# A helical minibinder against a grass PH domain protein

The starting design is a 79-residue minibinder that lays its first and fourth helices against a helix and nearby loops of its target, a PH domain-containing protein from the grass family, Poaceae. All structures and binding effects described here are computed, and none has been measured.

Target sequence: MLNKPDPRDERKVWFKDMEHARPLRILCQSGQDLSLTVRDGTAVLARADDKDKRQCWVQSFRNTGRVTDDKGHLAFALVNWATGKALRRCSGSGSGSELVGLVGHSPDSVDVALLWTQSEDLGEGYHGLRSVSDVGVVLDAANAVPETGGAHDGTPILVFPWNGGNNQKWKMVPFYG

Starting design: DDPLMDAFRALYMILRQIRLEIGGTEGLKEAAAERIDPKELEEIMEEYGVTEEEVIELIEELIEDFIEMEEEEQAAAAQ

The two are predicted to dock like this:
Amino acid sequence: MLNKPDPRDERKVWFKDMEHARPLRILCQSGQDLSLTVRDGTAVLARADDKDKRQCWVQSFRNTGRVTDDKGHLAFALVNWATGKALRRCSGSGSGSELVGLVGHSPDSVDVALLWTQSEDLGEGYHGLRSVSDVGVVLDAANAVPETGGAHDGTPILVFPWNGGNNQKWKMVPFYG
Amino acid sequence: DDPLMDAFRALYMILRQIRLEIGGTEGLKEAAAERIDPKELEEIMEEYGVTEEEVIELIEELIEDFIEMEEEEQAAAAQ
């Protein structure tokens, strides 16, 4: 009975994974109360709103192949609660800054471009979120540095080489919505 | 690409919200029929290339999944 492949079994596994995962808010250190959000099919920062499920994320360890980074941190996907889409490093290219992608999350296949690890704690629970496909690049709030007035509602999200700026440091907290 | 899985994920999000609004699974089928915007279903069908029959079947599957999980949680709590 349990050995039969069935598309409904795959959907039920995904269902249970989502129902057991703790929903999260992902805050950027470069702003005050600015959350990672899906808006109009793209990832941006937005002012925190507990009623906006597009600001709600799930850290999924399902079908990651139990991949780790070079320091042994277990990889995960970051799945948007409102859309079911996961953050993806676009194209696998190692060049330059590019907007982070959003693609349908499937727990049945491993796509290393969907996989991220947290760095060590860089202070107050903030971490780099590193692409497993190239740990030298991280999730980055575009041009959200003190010299330009910091992050704001609408700041686009990139994959960008690590430089240690506050716009590359992220804190996961419970989503209370 | 699995269009049924894509549609399932989108419908899950809608039904999860409705379940939260009504406080459980009792009456979820009726609430889904009453509260889901038909335009939202049309958008799912168009975006993922799934039929109305497929959407209805996925909604029913999701409702069964929510009910089953609630029953399992209640049984576990009662020991």

On binder helix 1, Met5, Phe8, Arg9 and Tyr12 gather around the target's Trp14, while Arg16 and Arg19 form salt bridges with its Glu19. On helix 4, Leu62, Phe66 and Met69 rest against the target's Phe15, and Glu61, Asp65 and Glu68 pair with its Arg11 or Lys12. Each variant is made from the best design so far, called the template, and compared with it.

## The two contact helices

Do E61Y and E72G compromise recognition of the target?

Yes, predicted recognition is severely compromised. In the template, Glu61 on helix 4 lies against the target's Arg8 and forms a salt bridge with its Arg11, while Glu72 only grazes its Lys16. The variant cannot be placed reliably on the target. A bulky ring may fit poorly between the arginines, and glycine may loosen the helix.

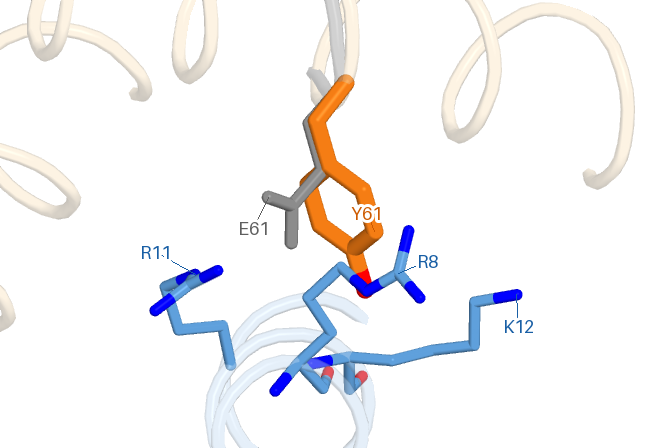
E61Y beside target Arg8, Arg11 and Lys12, with the old side chain in gray, the new one in orange and target residues in blue. The close-ups each come from a single predicted structure, whose polar contacts are dashed; the text goes by what most predictions agree on, which may be fewer bonds.

Are M5I and R16S favourable or unfavourable for binding?

Unfavourable, by prediction. On binder helix 1, Met5 touches the target's Arg11 and Trp14, and Arg16 reaches its Glu19 and Trp81. No dependable pose shows what replaces these contacts. Branched isoleucine may fit less easily than flexible methionine, or serine may be too small to cover the target's Trp81.

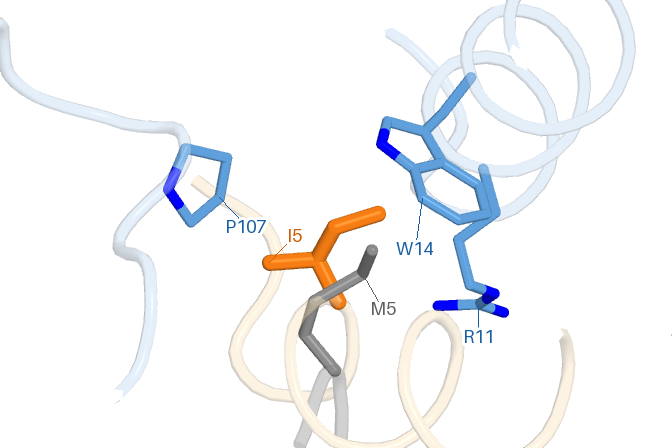
M5I with target Arg11, Trp14 and Pro107.

Is the design a worse binder than the template after R9P and R16P?

Yes, it is predicted to bind far worse. The binder gives up Arg9, which leans on the target's Trp14, along with the Arg16 side chain, and its position becomes uncertain. Proline lacks the backbone hydrogen that a helix uses for bonding, so two of them probably distort helix 1.

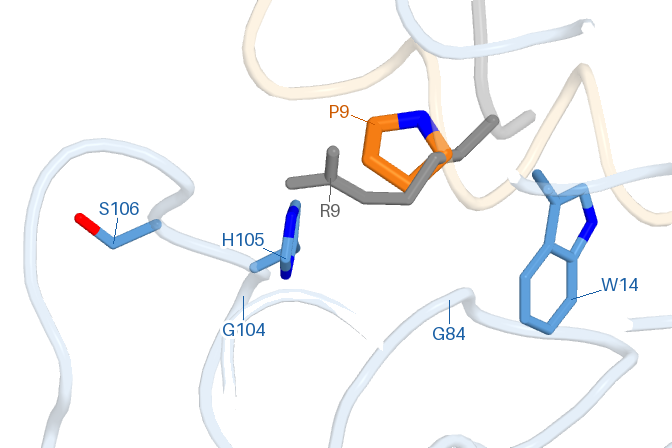
R9P with target Trp14, Gly84, Gly104, His105 and Ser106.

Do R19K and L20E interfere with recognition?

No, modelled recognition is essentially unaffected, and the template stays. The binder's Arg19 has a salt bridge to target Glu19, which Lys19 only brushes. Its Leu20 has no lasting contact, and Glu20 hardly reaches target Trp81. The binder shifts and gains contacts that may compensate, including a salt bridge from its Glu64 to target Arg8.

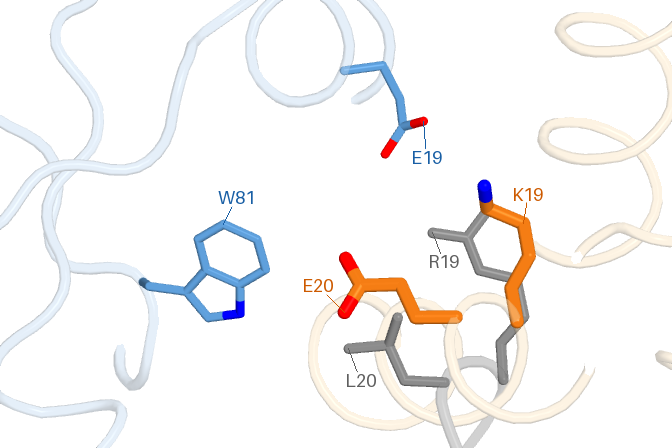
R19K and L20E near target Glu19 and Trp81.

## Around the target's Arg11, Lys12 and Phe15

Does the pair F8Y and L58W favour binding or work against it?

It is predicted to work against it. The binder's Phe8 sits among target Arg11, Trp14 and Phe15, and its Leu58 meets the same arginine from helix 4. An added hydroxyl and a much larger ring may crowd this spot, though the variant yields no trustworthy pose to confirm that.

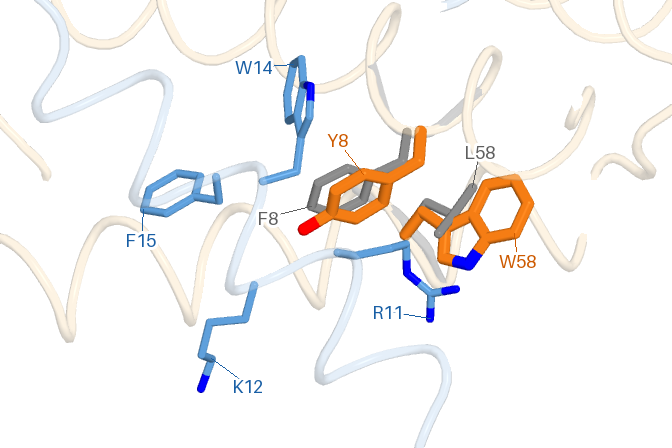
F8Y and L58W with target Arg11, Lys12, Trp14 and Phe15.

With E61Q and D65E, does the design bind worse than the template?

No, it is expected to bind about the same, and neither change is kept. Binder Gln61 replaces the salt bridge to target Arg11 with hydrogen bonds to that residue and to the backbone of target Arg8. Binder Glu65 lies against target Lys12 and Phe15 without the salt bridge that Asp65 makes. The pose shifts, and binder Glu64 pairs with target Arg8. The two original salt bridges thus seem replaceable.

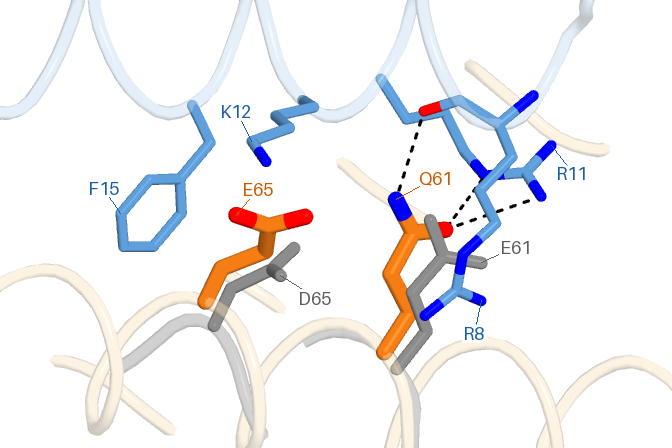
E61Q and D65E with target Arg8, Arg11, Lys12 and Phe15.

Is recognition compromised by F66E and E68A?

Yes, heavily so in the prediction, which finds no reliable placement. On the template's helix 4, Phe66 covers target Phe15 and Glu68 pairs with target Lys12. The changes put a charge beside an aromatic surface and remove an acid from beside a lysine, and either could be costly.

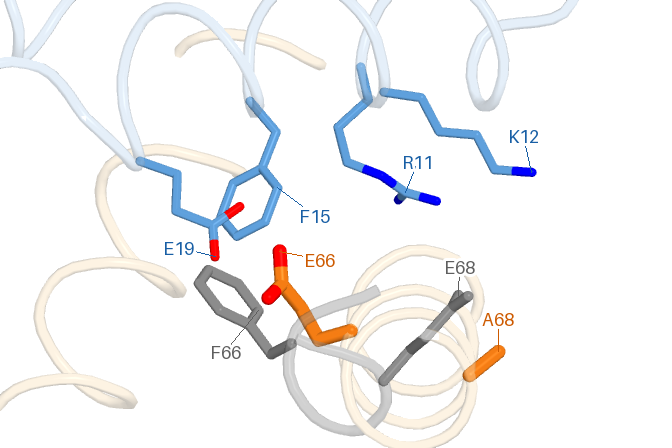
F66E and E68A with target Arg11, Lys12, Phe15 and Glu19.

Are L58W and E68Y together favourable or unfavourable?

Strongly unfavourable for computed binding. The binder loses Leu58 against target Arg11 and the salt bridge from Glu68 to target Lys12, and where the new rings would sit is unclear. Both positions have now been changed in two poorer variants, which suggests that leucine and glutamate suit them, although neither is tested alone.

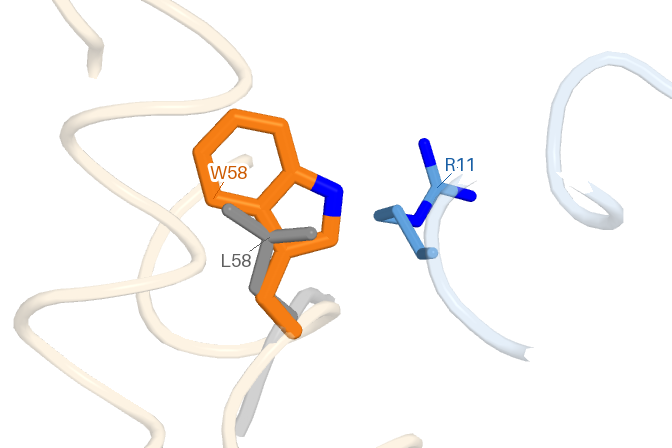
L58W next to target Arg11.

## Along the target helix and out to Trp81

Do R16I and M69F make a worse binder than the template?

No, predicted binding is about the same, so the template is retained. Binder Ile16 keeps the contact with target Trp81 but cannot form arginine's salt bridge to Glu19. In a shifted pose, binder Phe69 touches target Phe15 and Glu19 as Met69 does, and trades the target's Lys16 for His20. A charge at binder position 16 appears dispensable, at least in this pairing.

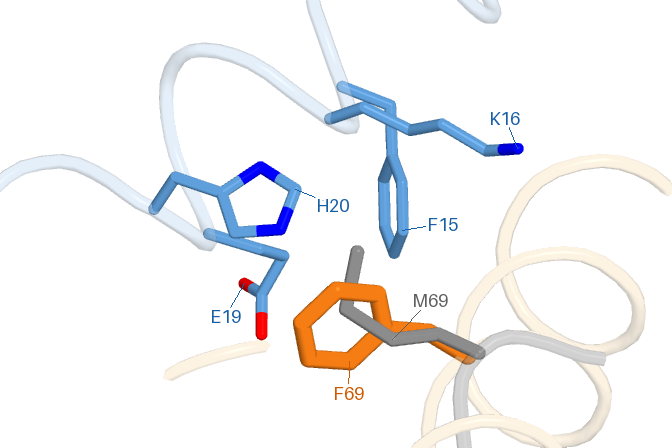
M69F with target Phe15, Lys16, Glu19 and His20.

Does recognition suffer with F8E and R16N?

Yes, it is predicted to suffer greatly, and no convincing pose emerges. Glutamate at binder position 8 puts a charge where a ring lies against target Trp14 and Phe15, and shielding that charge from water is probably expensive. The short Asn16 may also fail to reach target Glu19 and Trp81, the partners of Arg16.

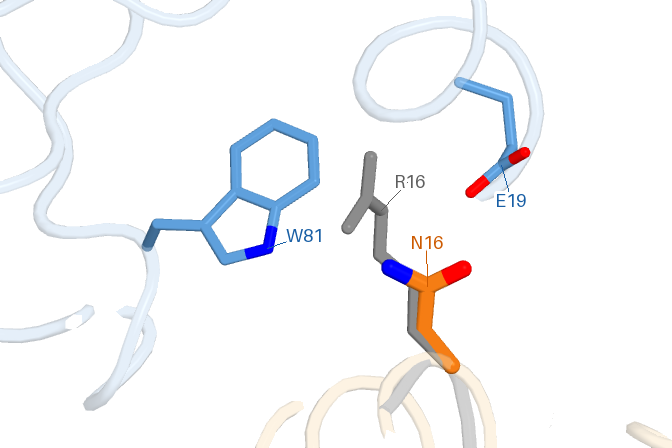
R16N with target Glu19 and Trp81.

Are L4A and R19H good or bad for binding?

Neither; they look neutral in the prediction and are not carried forward. Binder position 4 only skims target Arg11, whether as leucine or alanine. Binder His19 makes no stable contact in place of the salt bridge to target Glu19, and as the pose moves, binder Asp65 loses its bridge to target Lys12. Neither bridge seems essential.

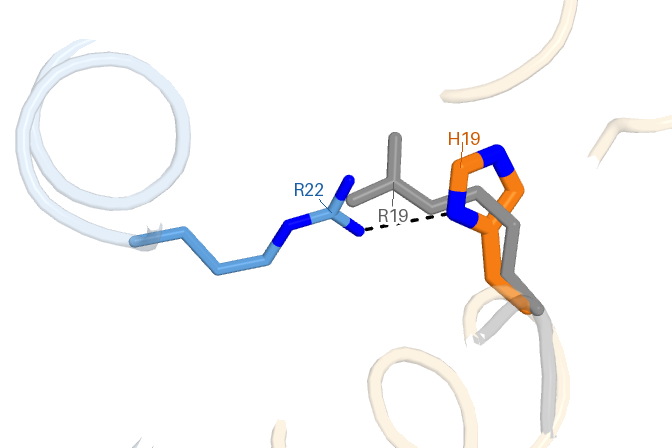
R19H with target Arg22.

After M13D and D65F, is the design a worse binder than the template?

No, it is predicted to bind far better, and it becomes the new template. On helix 1, Met13 scarcely meets target Met18, whereas Asp13 forms a salt bridge with target Lys53 and rests against Trp81. On helix 4, Phe65 gives up aspartate's salt bridge but lies against target Arg8, Arg11, Lys12 and Phe15. Arginine and lysine have long hydrocarbon stems, which may explain how a ring suits so basic a patch.

The binder also shifts. Its Arg9 now touches target Trp81 and hydrogen-bonds to the backbone of Ala82, while its Met5 leaves target Trp14, its Arg16 leaves Trp81, and its Arg19 loses the bridge to Glu19. The gain belongs to the pair, since neither change is made alone.

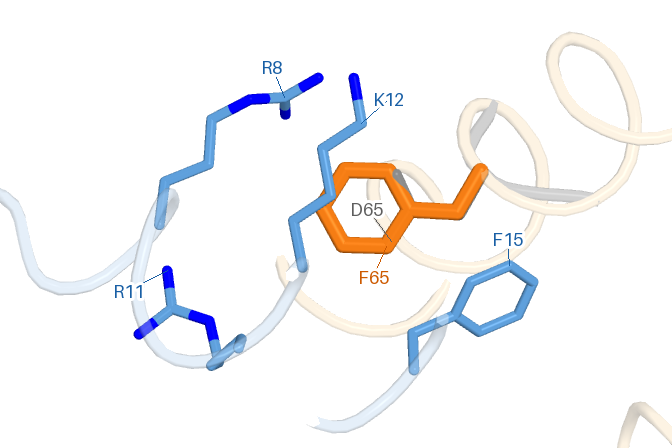
D65F with target Arg8, Arg11, Lys12 and Phe15.

Do Y12K and L58E compromise recognition of the target?

Yes, computed recognition falls far below the new template's, with no dependable pose. Binder Tyr12 spans target Trp14, Phe15, Met18 and Glu19, hydrogen-bonding to the last, and lysine probably cannot replace that broad ring. Binder Glu58 could in principle pair with target Arg11, but it sacrifices the nonpolar surface that leucine sets against it.

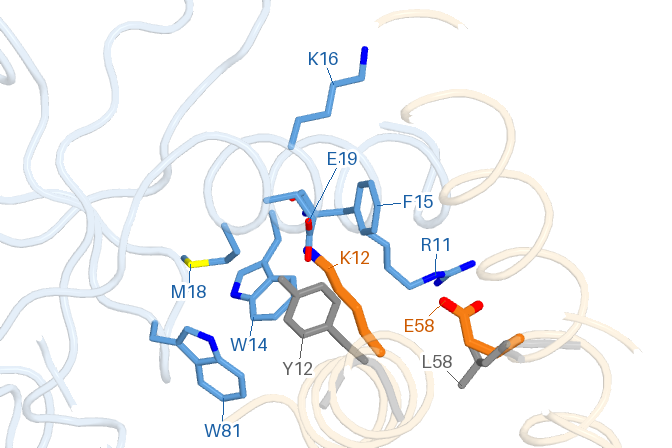
Y12K and L58E with target residues including Arg11, Trp14, Phe15, Met18 and Glu19.

Is the combination of F65D and M69R favourable or unfavourable?

Very unfavourable for predicted binding, leaving the binder's placement in doubt. Returning binder position 65 to aspartate removes the ring from the basic patch. At position 69, a methionine touching target Phe15 and Glu19 gives way to a positive charge near an already basic helix. The result fits a useful role for Phe65, though Arg69 may share the blame.

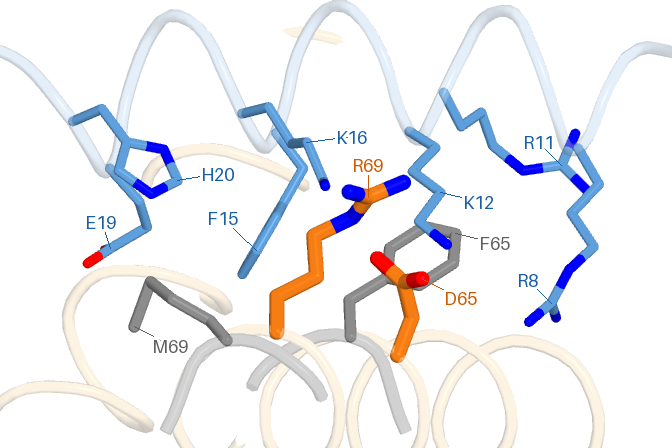
F65D and M69R with target residues including Arg8, Arg11, Lys12, Phe15 and Glu19.

## Beyond the rim of the interface

Is the binder worse than the template once it carries L20E and I56P?

No, it is predicted to bind better, and both changes join the template. Neither position 20 on helix 1 nor position 56 on helix 4 holds a target contact, before or after. Elsewhere, binder Asp2 gains a salt bridge to target Arg11, and binder Arg9 and Tyr12 gain hydrogen bonds to the backbones of target Trp81 and Met18, respectively. Binder Phe8 parts from target Phe15, and Tyr12 from target Glu19. The changes may subtly reposition the helices, but direct contacts do not explain the gain.

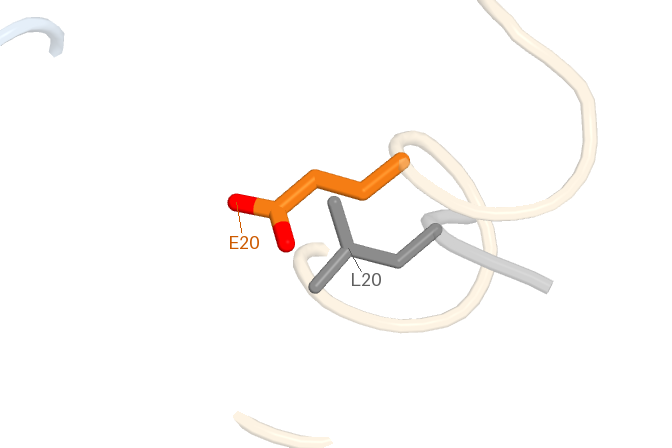
L20E, with no target residue close enough to be drawn.

Do L28F and E43R impair recognition?

Yes, modelled recognition is poorer, and the template stands. Binder positions 28 and 43, on helices 2 and 3, have no persistent target contact in either form. The salt bridge from binder Asp2 to target Arg11 disappears, while binder Tyr12 and Phe66 gain contacts with target Glu19. These mixed effects offer no clear cause, though the binder's own fold may be disturbed.

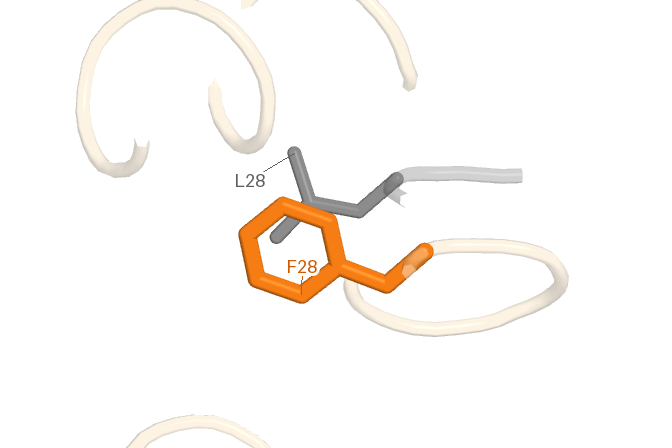
L28F, with no target residue near enough to show.

## The interface as a whole

The best design carries M13D, L20E, I56P and D65F. It is predicted to bind far better than the starting design, and its interface is modelled with confidence.

Final design: DDPLMDAFRALYDILRQIREEIGGTEGLKEAAAERIDPKELEEIMEEYGVTEEEVPELIEELIEFFIEMEEEEQAAAAQ

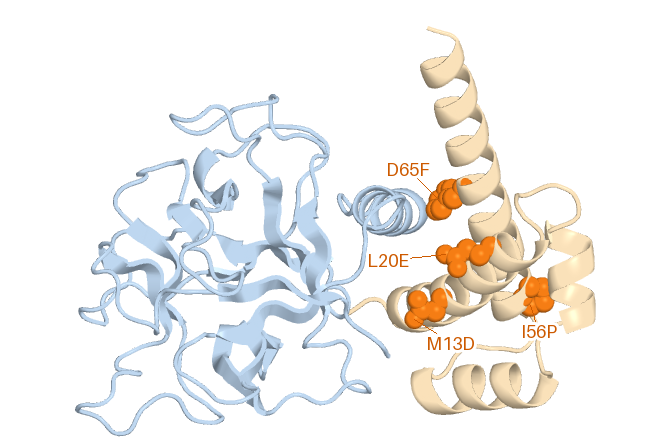
The final complex, with the target in pale blue, the binder in pale orange and the side chains that differ from the start as orange spheres.

The predictions favour a nonpolar centre over the target's Trp14 and Phe15, built from binder Phe8, Tyr12, Leu62, Phe65, Phe66 and Met69, with Met5 and Leu58 against target Arg11. Around it, binder acids meet target bases: Asp2 with Arg11, Asp13 with Lys53, Glu61 with Arg8 and Arg11, Glu64 with Arg8, Glu68 with Lys12, and Glu72 with Lys16. Binder Arg9 adds hydrogen bonds to the target backbone from Trp81 to Thr83.

In the pairings tried, the binder tolerates isoleucine at 16, lysine or histidine at 19, glutamine at 61 and phenylalanine at 69. The predictions disfavour charges in the nonpolar centre, bulky rings at 58, 61 or 68, and prolines on the contact face of helix 1. Because every change comes with a partner, these preferences remain inferences, but together they point to rings against the target's aromatic residues and hydrocarbon stems, with acids at the charged tips.